The binder covers a patch on an RNA 2',3'-cyclic phosphodiesterase from Povalibacter where a helix lies beside several strands. Small and hydrophobic side chains line this surface, with charged and polar ones around them. The binder is a helical miniprotein of 67 residues.

Target sequence: MSESIEAGPAQHRLFFALWPDDALRQQIERNTCQAIKEAGGRRIPAGNFHVTLVFIGEVPEQQVAGVIAAACEVRAQPFALTLDMLESWTGADVLVYSGEQAPPALGALVDRLRISLLRHQFKLQRQTFKPHITLVRRLPRRLPKRPLAALQWPVSDFALVESRGGPDGSIYTVIGRWPLA

Starting binder: SEEDDERRIRILFRAARSLAKKKDKKMLKKLYPVFKNLVESAKDPKNPEKYKKDLKEFLKLIAKAEQ

All structures here are modelled, and every effect on binding is a judgement computed from the modelled interface, not a measurement. Mutations are always in the binder, and each trial is compared with the baseline, the best design so far. Initially, the binder's first helix reaches from the target's strands to its helix, and the second adds contacts at target I68 and A69.

Trial 1 makes two mutations in the first helix, D to S at position 4 and A to F at position 15. Binder D4 grazes target T173, and A15 rests against target A65. Predicted affinity decreases, and the starting design remains the baseline. The model cannot place the variant reliably. A phenyl ring may be too large for the space beside A65, though its effect cannot be separated from that of S4.

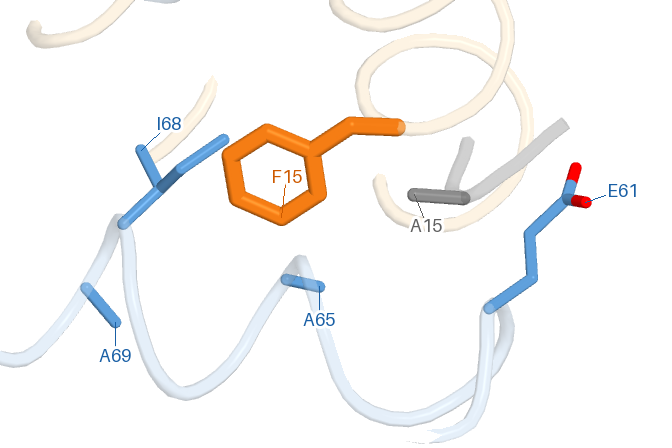
A to F at position 15 near target E61, A65, I68 and A69, with the old side chain in gray, the new one in orange and target residues in blue. Dashes in these pictures mark polar contacts in a single prediction; the text follows the consensus of the predictions, so the two can differ.

Trial 2 combines A to Y at position 15, facing target A65, with K to S at position 30, where the lysine brushes target E73. Predicted affinity decreases, so neither mutation is kept. Again the binding geometry is uncertain. Both variants share an aromatic residue at position 15, which suggests crowding there without proving it.

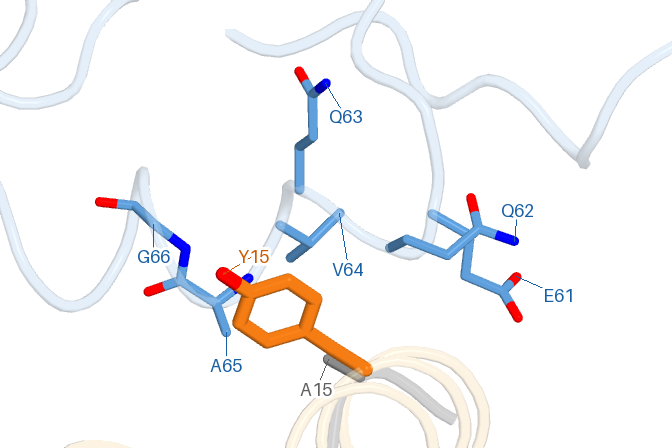
A to Y at position 15, overlaid on the earlier design's pose, beside target residues E61 through G66.

Trial 3 changes M to R at position 27, in the second helix, where the methionine lies against target A69. Predicted affinity increases, and R27 enters the baseline. The arginine hydrogen-bonds to target H120, while binder L12 loses target I68 and binder A15 loses target A65. A long side chain with a hydrogen-bond donor at its tip probably suits this edge of the site well enough to outweigh the lost packing.

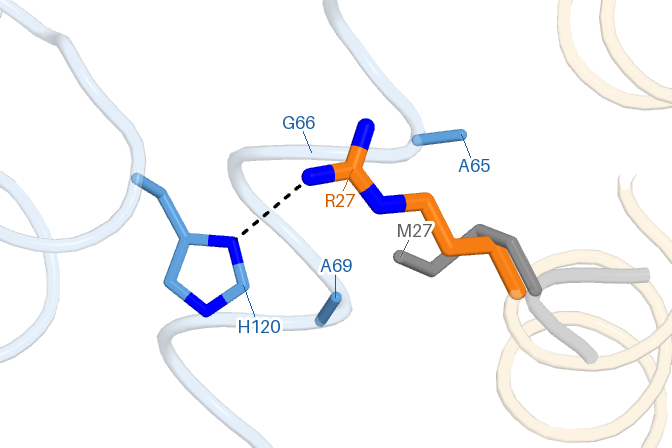
M to R at position 27, with target A65, G66, A69 and H120.

In trial 4, the mutations are I to Y at position 11 and V to I at position 34. Binder I11 sits against target H12, and V34 against target W178. Predicted affinity decreases sharply, and the baseline stands. No dependable arrangement of the complex emerges. Both mutations add bulk at existing contacts, so either could obstruct the fit, with tyrosine the larger change.

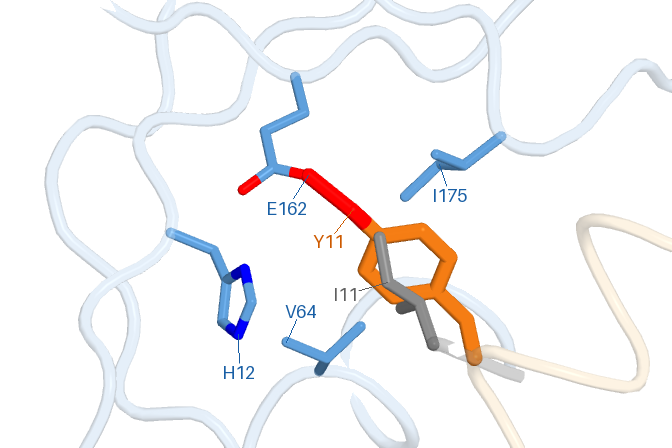
I to Y at position 11, among target H12, V64, E162 and I175.

Trial 5 is L to V at position 31, where the leucine contacts target I68. The result is an increase in predicted affinity, and V31 is carried forward. The valine meets target A65, and binder L12 and V34 both gain contact with target I68. The shorter side chain may let its neighbours settle closer to the target helix.

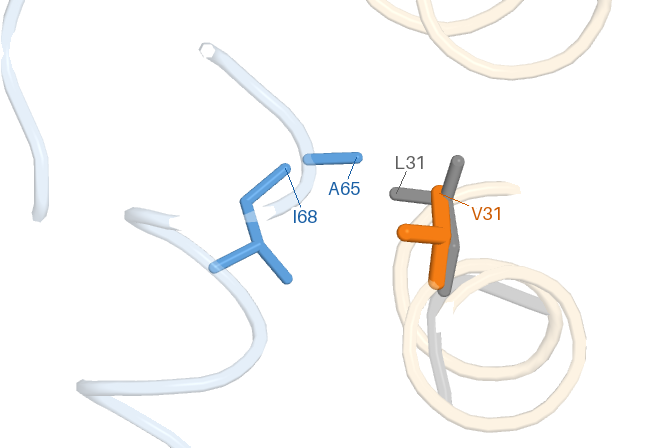
L to V at position 31, next to target A65 and I68.

Trial 6 brings together D to G at position 4, K to Q at position 30 and S to E at position 41. Binder D4 skims target T173, K30 now lies on target A69 and forms a salt bridge with target E73, and S41 has no lasting target contact. Predicted affinity increases, and all three join the baseline. Q30 keeps A69 without the salt bridge, G4 still only skims T173, and E41 finds no steady partner. Binder L12 and V34 lose target I68, and binder S18 loses its packing against target Q62. These contacts do not explain the gain, and no single mutation can be credited.

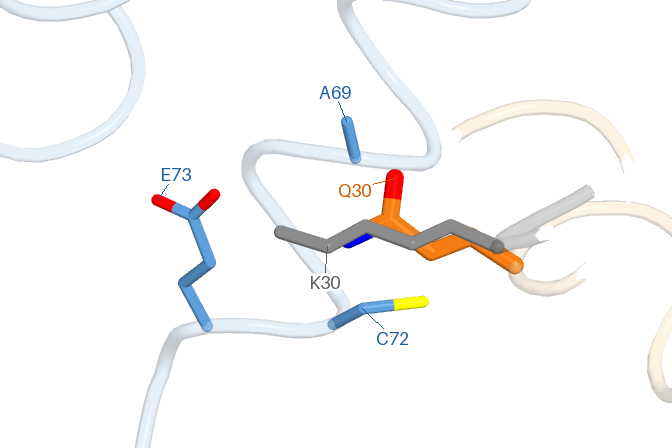
K to Q at position 30, with target A69, C72 and E73.

Trial 7 pairs G to Q at position 4 with R to H at position 7. Binder G4 has only its faint contact with target T173. R7 forms a salt bridge with target E162 but also lies against the positively charged target R164. Predicted affinity increases, making this variant the baseline. H7 hydrogen-bonds to E162 and nestles against both E162 and R164, while Q4 lightly touches target R164, I171, Y172 and T173. Binder E3 gains a salt bridge to R164, and binder I11 reaches target V64. A mostly neutral histidine plausibly satisfies the glutamate without repelling the arginine, although Q4 may contribute too.

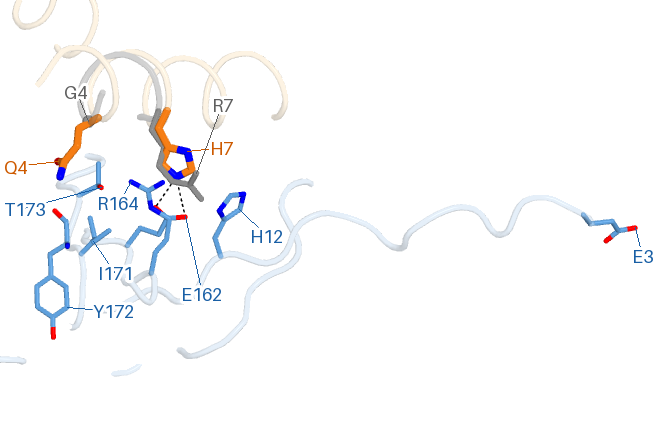
R to H at position 7 and G to Q at position 4, with target residues including H12, E162, R164, I171, Y172 and T173.

Trial 8 tests L to I at position 19, which leans on target A65. Predicted affinity is essentially unchanged, and L19 stays. Isoleucine makes the same contact, and binder S18 regains target Q62. Either branched hydrophobic side chain seems able to cover this spot.

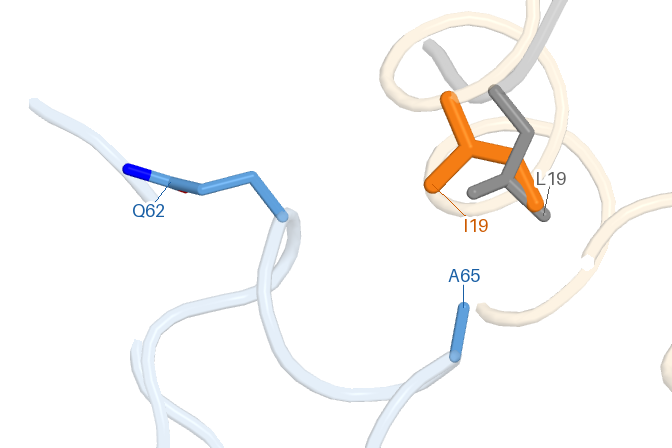
L to I at position 19, beside target Q62 and A65.

Trial 9 changes R to E at position 14, where the arginine lies along target E61 and forms a salt bridge with it. Predicted affinity holds steady, and the baseline keeps R14. The glutamate still touches E61, now placing like charges together. Since reversing the charge makes so little difference, this salt bridge probably contributes little, perhaps because water screens it.

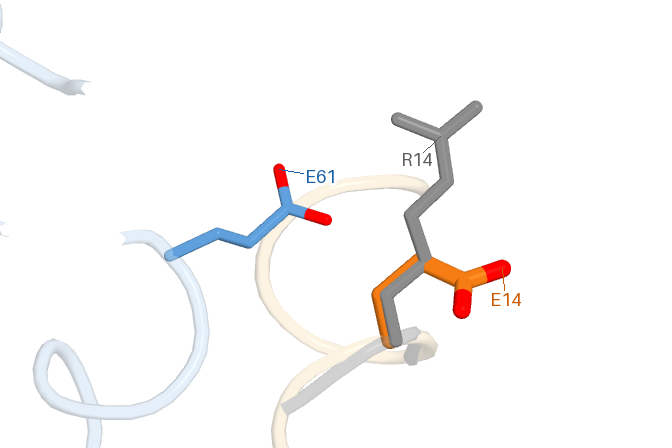
R to E at position 14, opposite target E61.

For trial 10, the mutations are R to F at position 27 and V to L at position 31. Binder R27 hydrogen-bonds to target H120, and V31 contacts target A65 and I68. There is a large decrease in predicted affinity, and both are discarded. F27 lies against target A69, E73 and H120 but cannot make the hydrogen bond, and L31 touches only I68. The first helix also shifts its contacts, gaining packing at target A65, I68 and I175 while losing target V64 and the salt bridge from binder E3. Binder Q30 loses target A69. The mutations undo the changes or contacts gained in trials 3 and 5, so both may share the cost.

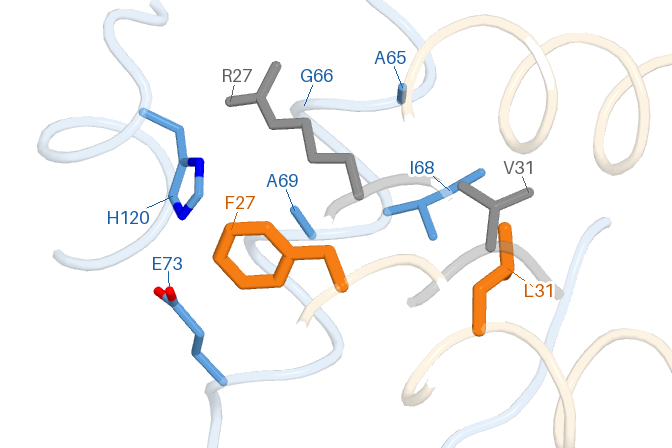
R to F at position 27 and V to L at position 31, with target A65, G66, I68, A69, E73 and H120.

Trial 11 is S to A at position 18, at the fringe of the interface near target Q62. Predicted affinity stays about level, so S18 remains. Alanine touches Q62 just as lightly, suggesting that the serine hydroxyl does little for the interface.

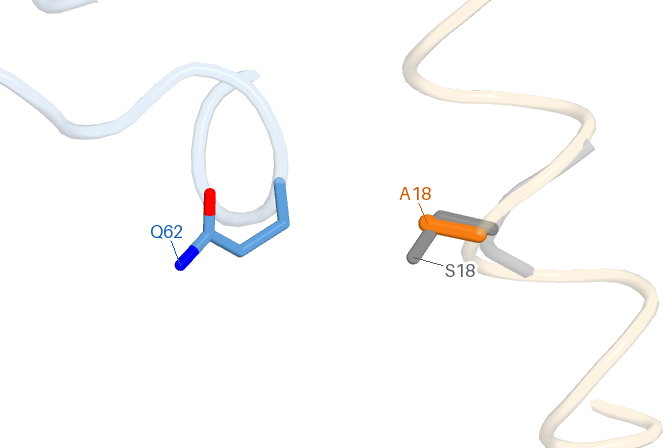
S to A at position 18, near target Q62.

Trial 12 changes H to E at position 7, where the histidine hydrogen-bonds to target E162 and lies against target R164. Predicted affinity decreases steeply, and H7 is retained. The new carboxylate sits near that of E162. Binder E3 loses its salt bridge, binder I11 trades target V64 for I175, and binder R8 gains packing against target V174. Replacing a hydrogen bond with charge repulsion is the likely cause. A similar pairing of acids is tolerated at position 14, so charge evidently matters more here.

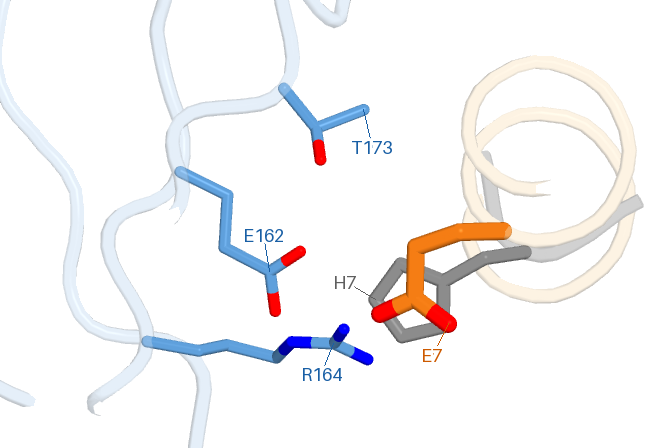
H to E at position 7, with target E162, R164 and T173.

Trial 13 combines I to H at position 11 with L to Y at position 38. Binder I11 contacts target H12 and V64, and L38 contacts target I175. Predicted affinity decreases by a wide margin, leaving the baseline as it is. The model gives no trustworthy placement. Both mutations put polar rings where aliphatic side chains fit, and either may be responsible. As in trial 4, a ring at position 11 accompanies the loss.

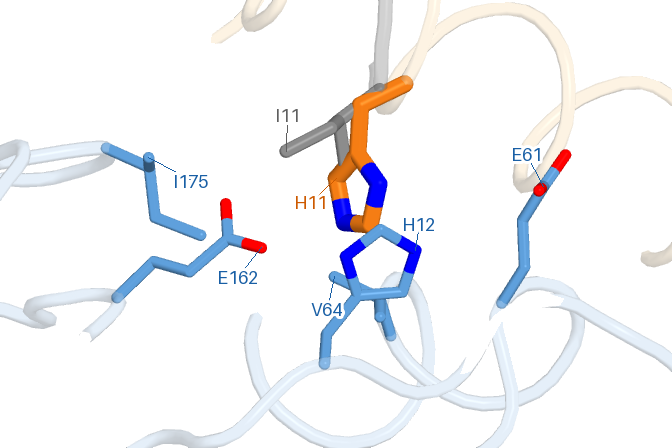
I to H at position 11, among target H12, E61, V64, E162 and I175.

Trial 14 makes L to S at position 12 and R to E at position 27. Binder L12 rests on target I175, and R27 hydrogen-bonds to target H120. A large decrease in predicted affinity follows, and neither is adopted. The variant has no well-defined position on the target. Serine removes hydrophobic surface, and glutamate lacks arginine's reach and donor groups, so the loss could come from either or both.

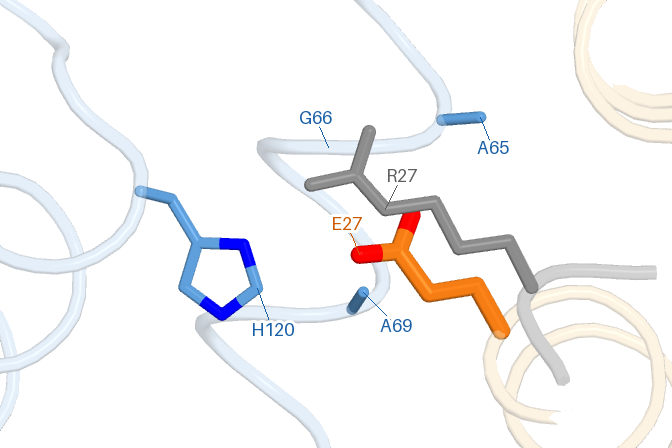
R to E at position 27, with target A65, G66, A69 and H120.

Trial 15 tries Q to I at position 4, where the glutamine loosely touches target R164, I171, Y172 and T173. Predicted affinity shows no clear change, and Q4 stays. Isoleucine sits more firmly on T173, but binder E3 loses its salt bridge and binder I11 loses target V64. The changes may offset one another, or this position may simply be permissive.

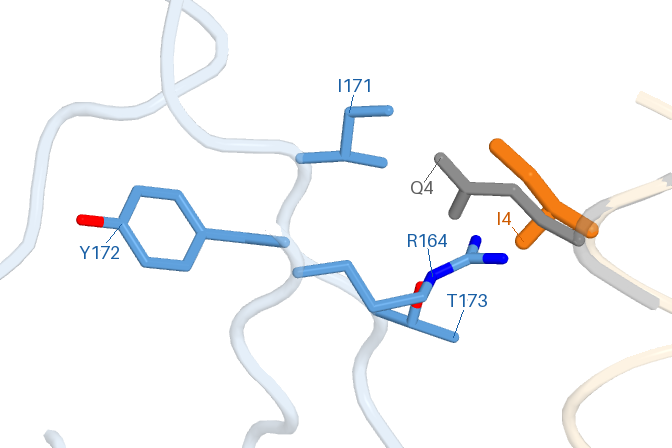
Q to I at position 4, alongside target R164, I171, Y172 and T173.

Trial 16 joins I to L at position 11 with A to V at position 15. Binder I11 contacts target H12 and V64, while A15 by now only grazes target E61. Predicted affinity increases, and both mutations pass into the baseline. L11 lies against H12 and E61, and V15 covers target V64 and A65. Binder R27 also meets A65 as binder V31 leaves it, and the salt bridge from binder E3 is lost. Valine may fill a gap too small for the aromatic rings tried earlier, but the gain belongs to the pair.

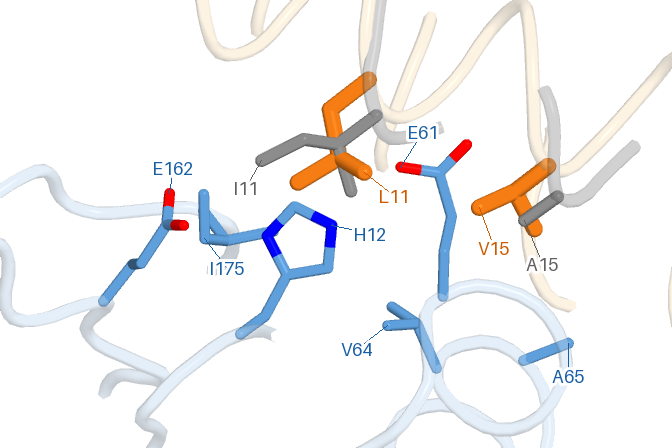
I to L at position 11 and A to V at position 15, with target H12, E61, V64, A65, E162 and I175.

Trial 17 is H to L at position 7, where the histidine hydrogen-bonds to target E162 and contacts target R164. Predicted affinity decreases greatly, so H7 remains. Leucine makes only glancing contact with R164, and binder L12 and L38 both lose target I175. Leucine brings no repulsive charge, which points to the missing hydrogen bond as a cause. Arginine and histidine can both donate one to E162, whereas leucine and ionized glutamate cannot.

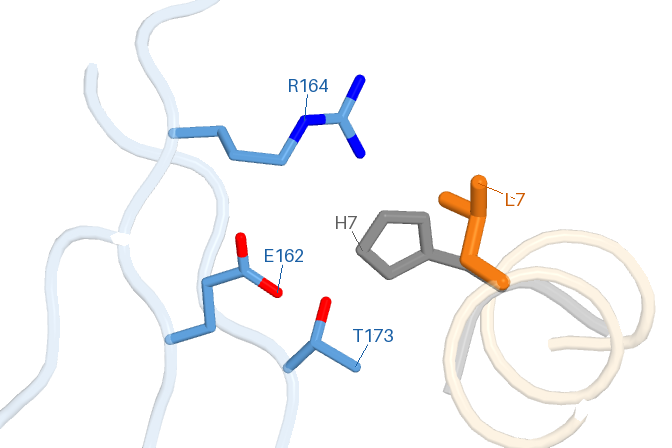
H to L at position 7, with target E162, R164 and T173.

Trial 18 changes P to Q at position 33, in the second helix, and P to F at position 48, in a loop. Neither proline makes steady contact with the target. Predicted affinity decreases, and both prolines are kept. The new residues also stay clear of the target, yet binder L12 and L38 lose target I175, while binder L11 gains it and binder H7 gains target T173. Proline constrains the backbone, so a change in the binder's shape is possible, but the contacts do not establish the cause.

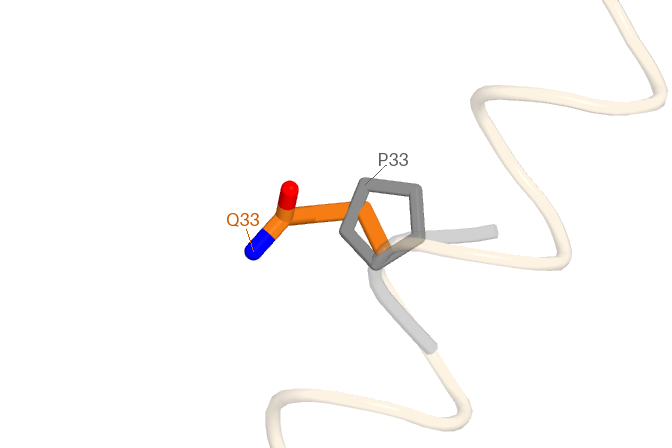
P to Q at position 33, with no target residue near enough to be drawn.

The best design overall is the one from trial 16. It differs from the start by Q4, H7, L11, V15, R27, Q30, V31 and E41. Its predicted affinity is far higher, and its interface is modelled with confidence.

Final binder: SEEQDEHRIRLLFRVARSLAKKKDKKRLKQVYPVFKNLVEEAKDPKNPEKYKKDLKEFLKLIAKAEQ

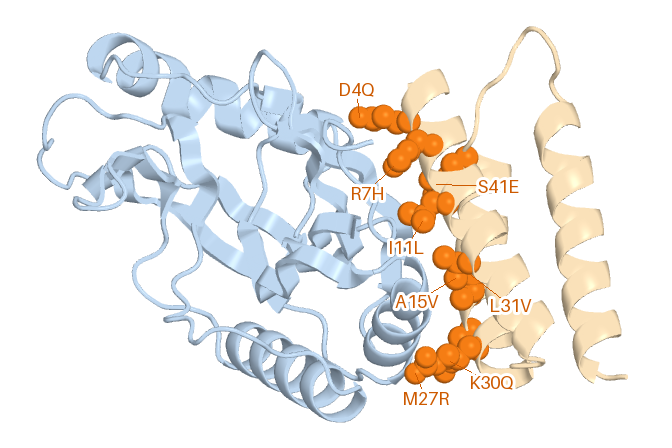
The whole final complex, with the target in pale blue, the binder in pale orange and side chains that differ from the start as orange spheres.

On this target, the predictions favor an aliphatic centre with a hydrogen-bond donor on either side. Binder position 7 does best with histidine, which bonds to target E162 beside target R164. Position 27 does best with arginine, which reaches target H120. In the final model, binder Q4 and R8 also hydrogen-bond to the backbone of target Y172 and V174, respectively.

In the centre, the predictions favor modest side chains: leucine at position 11 against target H12 and E61, valine at 15 over V64 and A65, and valine at 31 on I68. Binder L12 and L38 cover target I175 and binder V34 meets target W178, though none of these is tested alone. Positions 4, 14, 18 and 19 tolerate the single substitutions tried, and the salt bridges to target E61 and E73 appear dispensable.

The clearest things to avoid are an acidic or purely hydrophobic residue at position 7. With less certainty, because they come in paired mutations, the predictions also disfavor rings at positions 11 and 15, phenylalanine or glutamate at 27, and replacing the prolines at 33 and 48 together.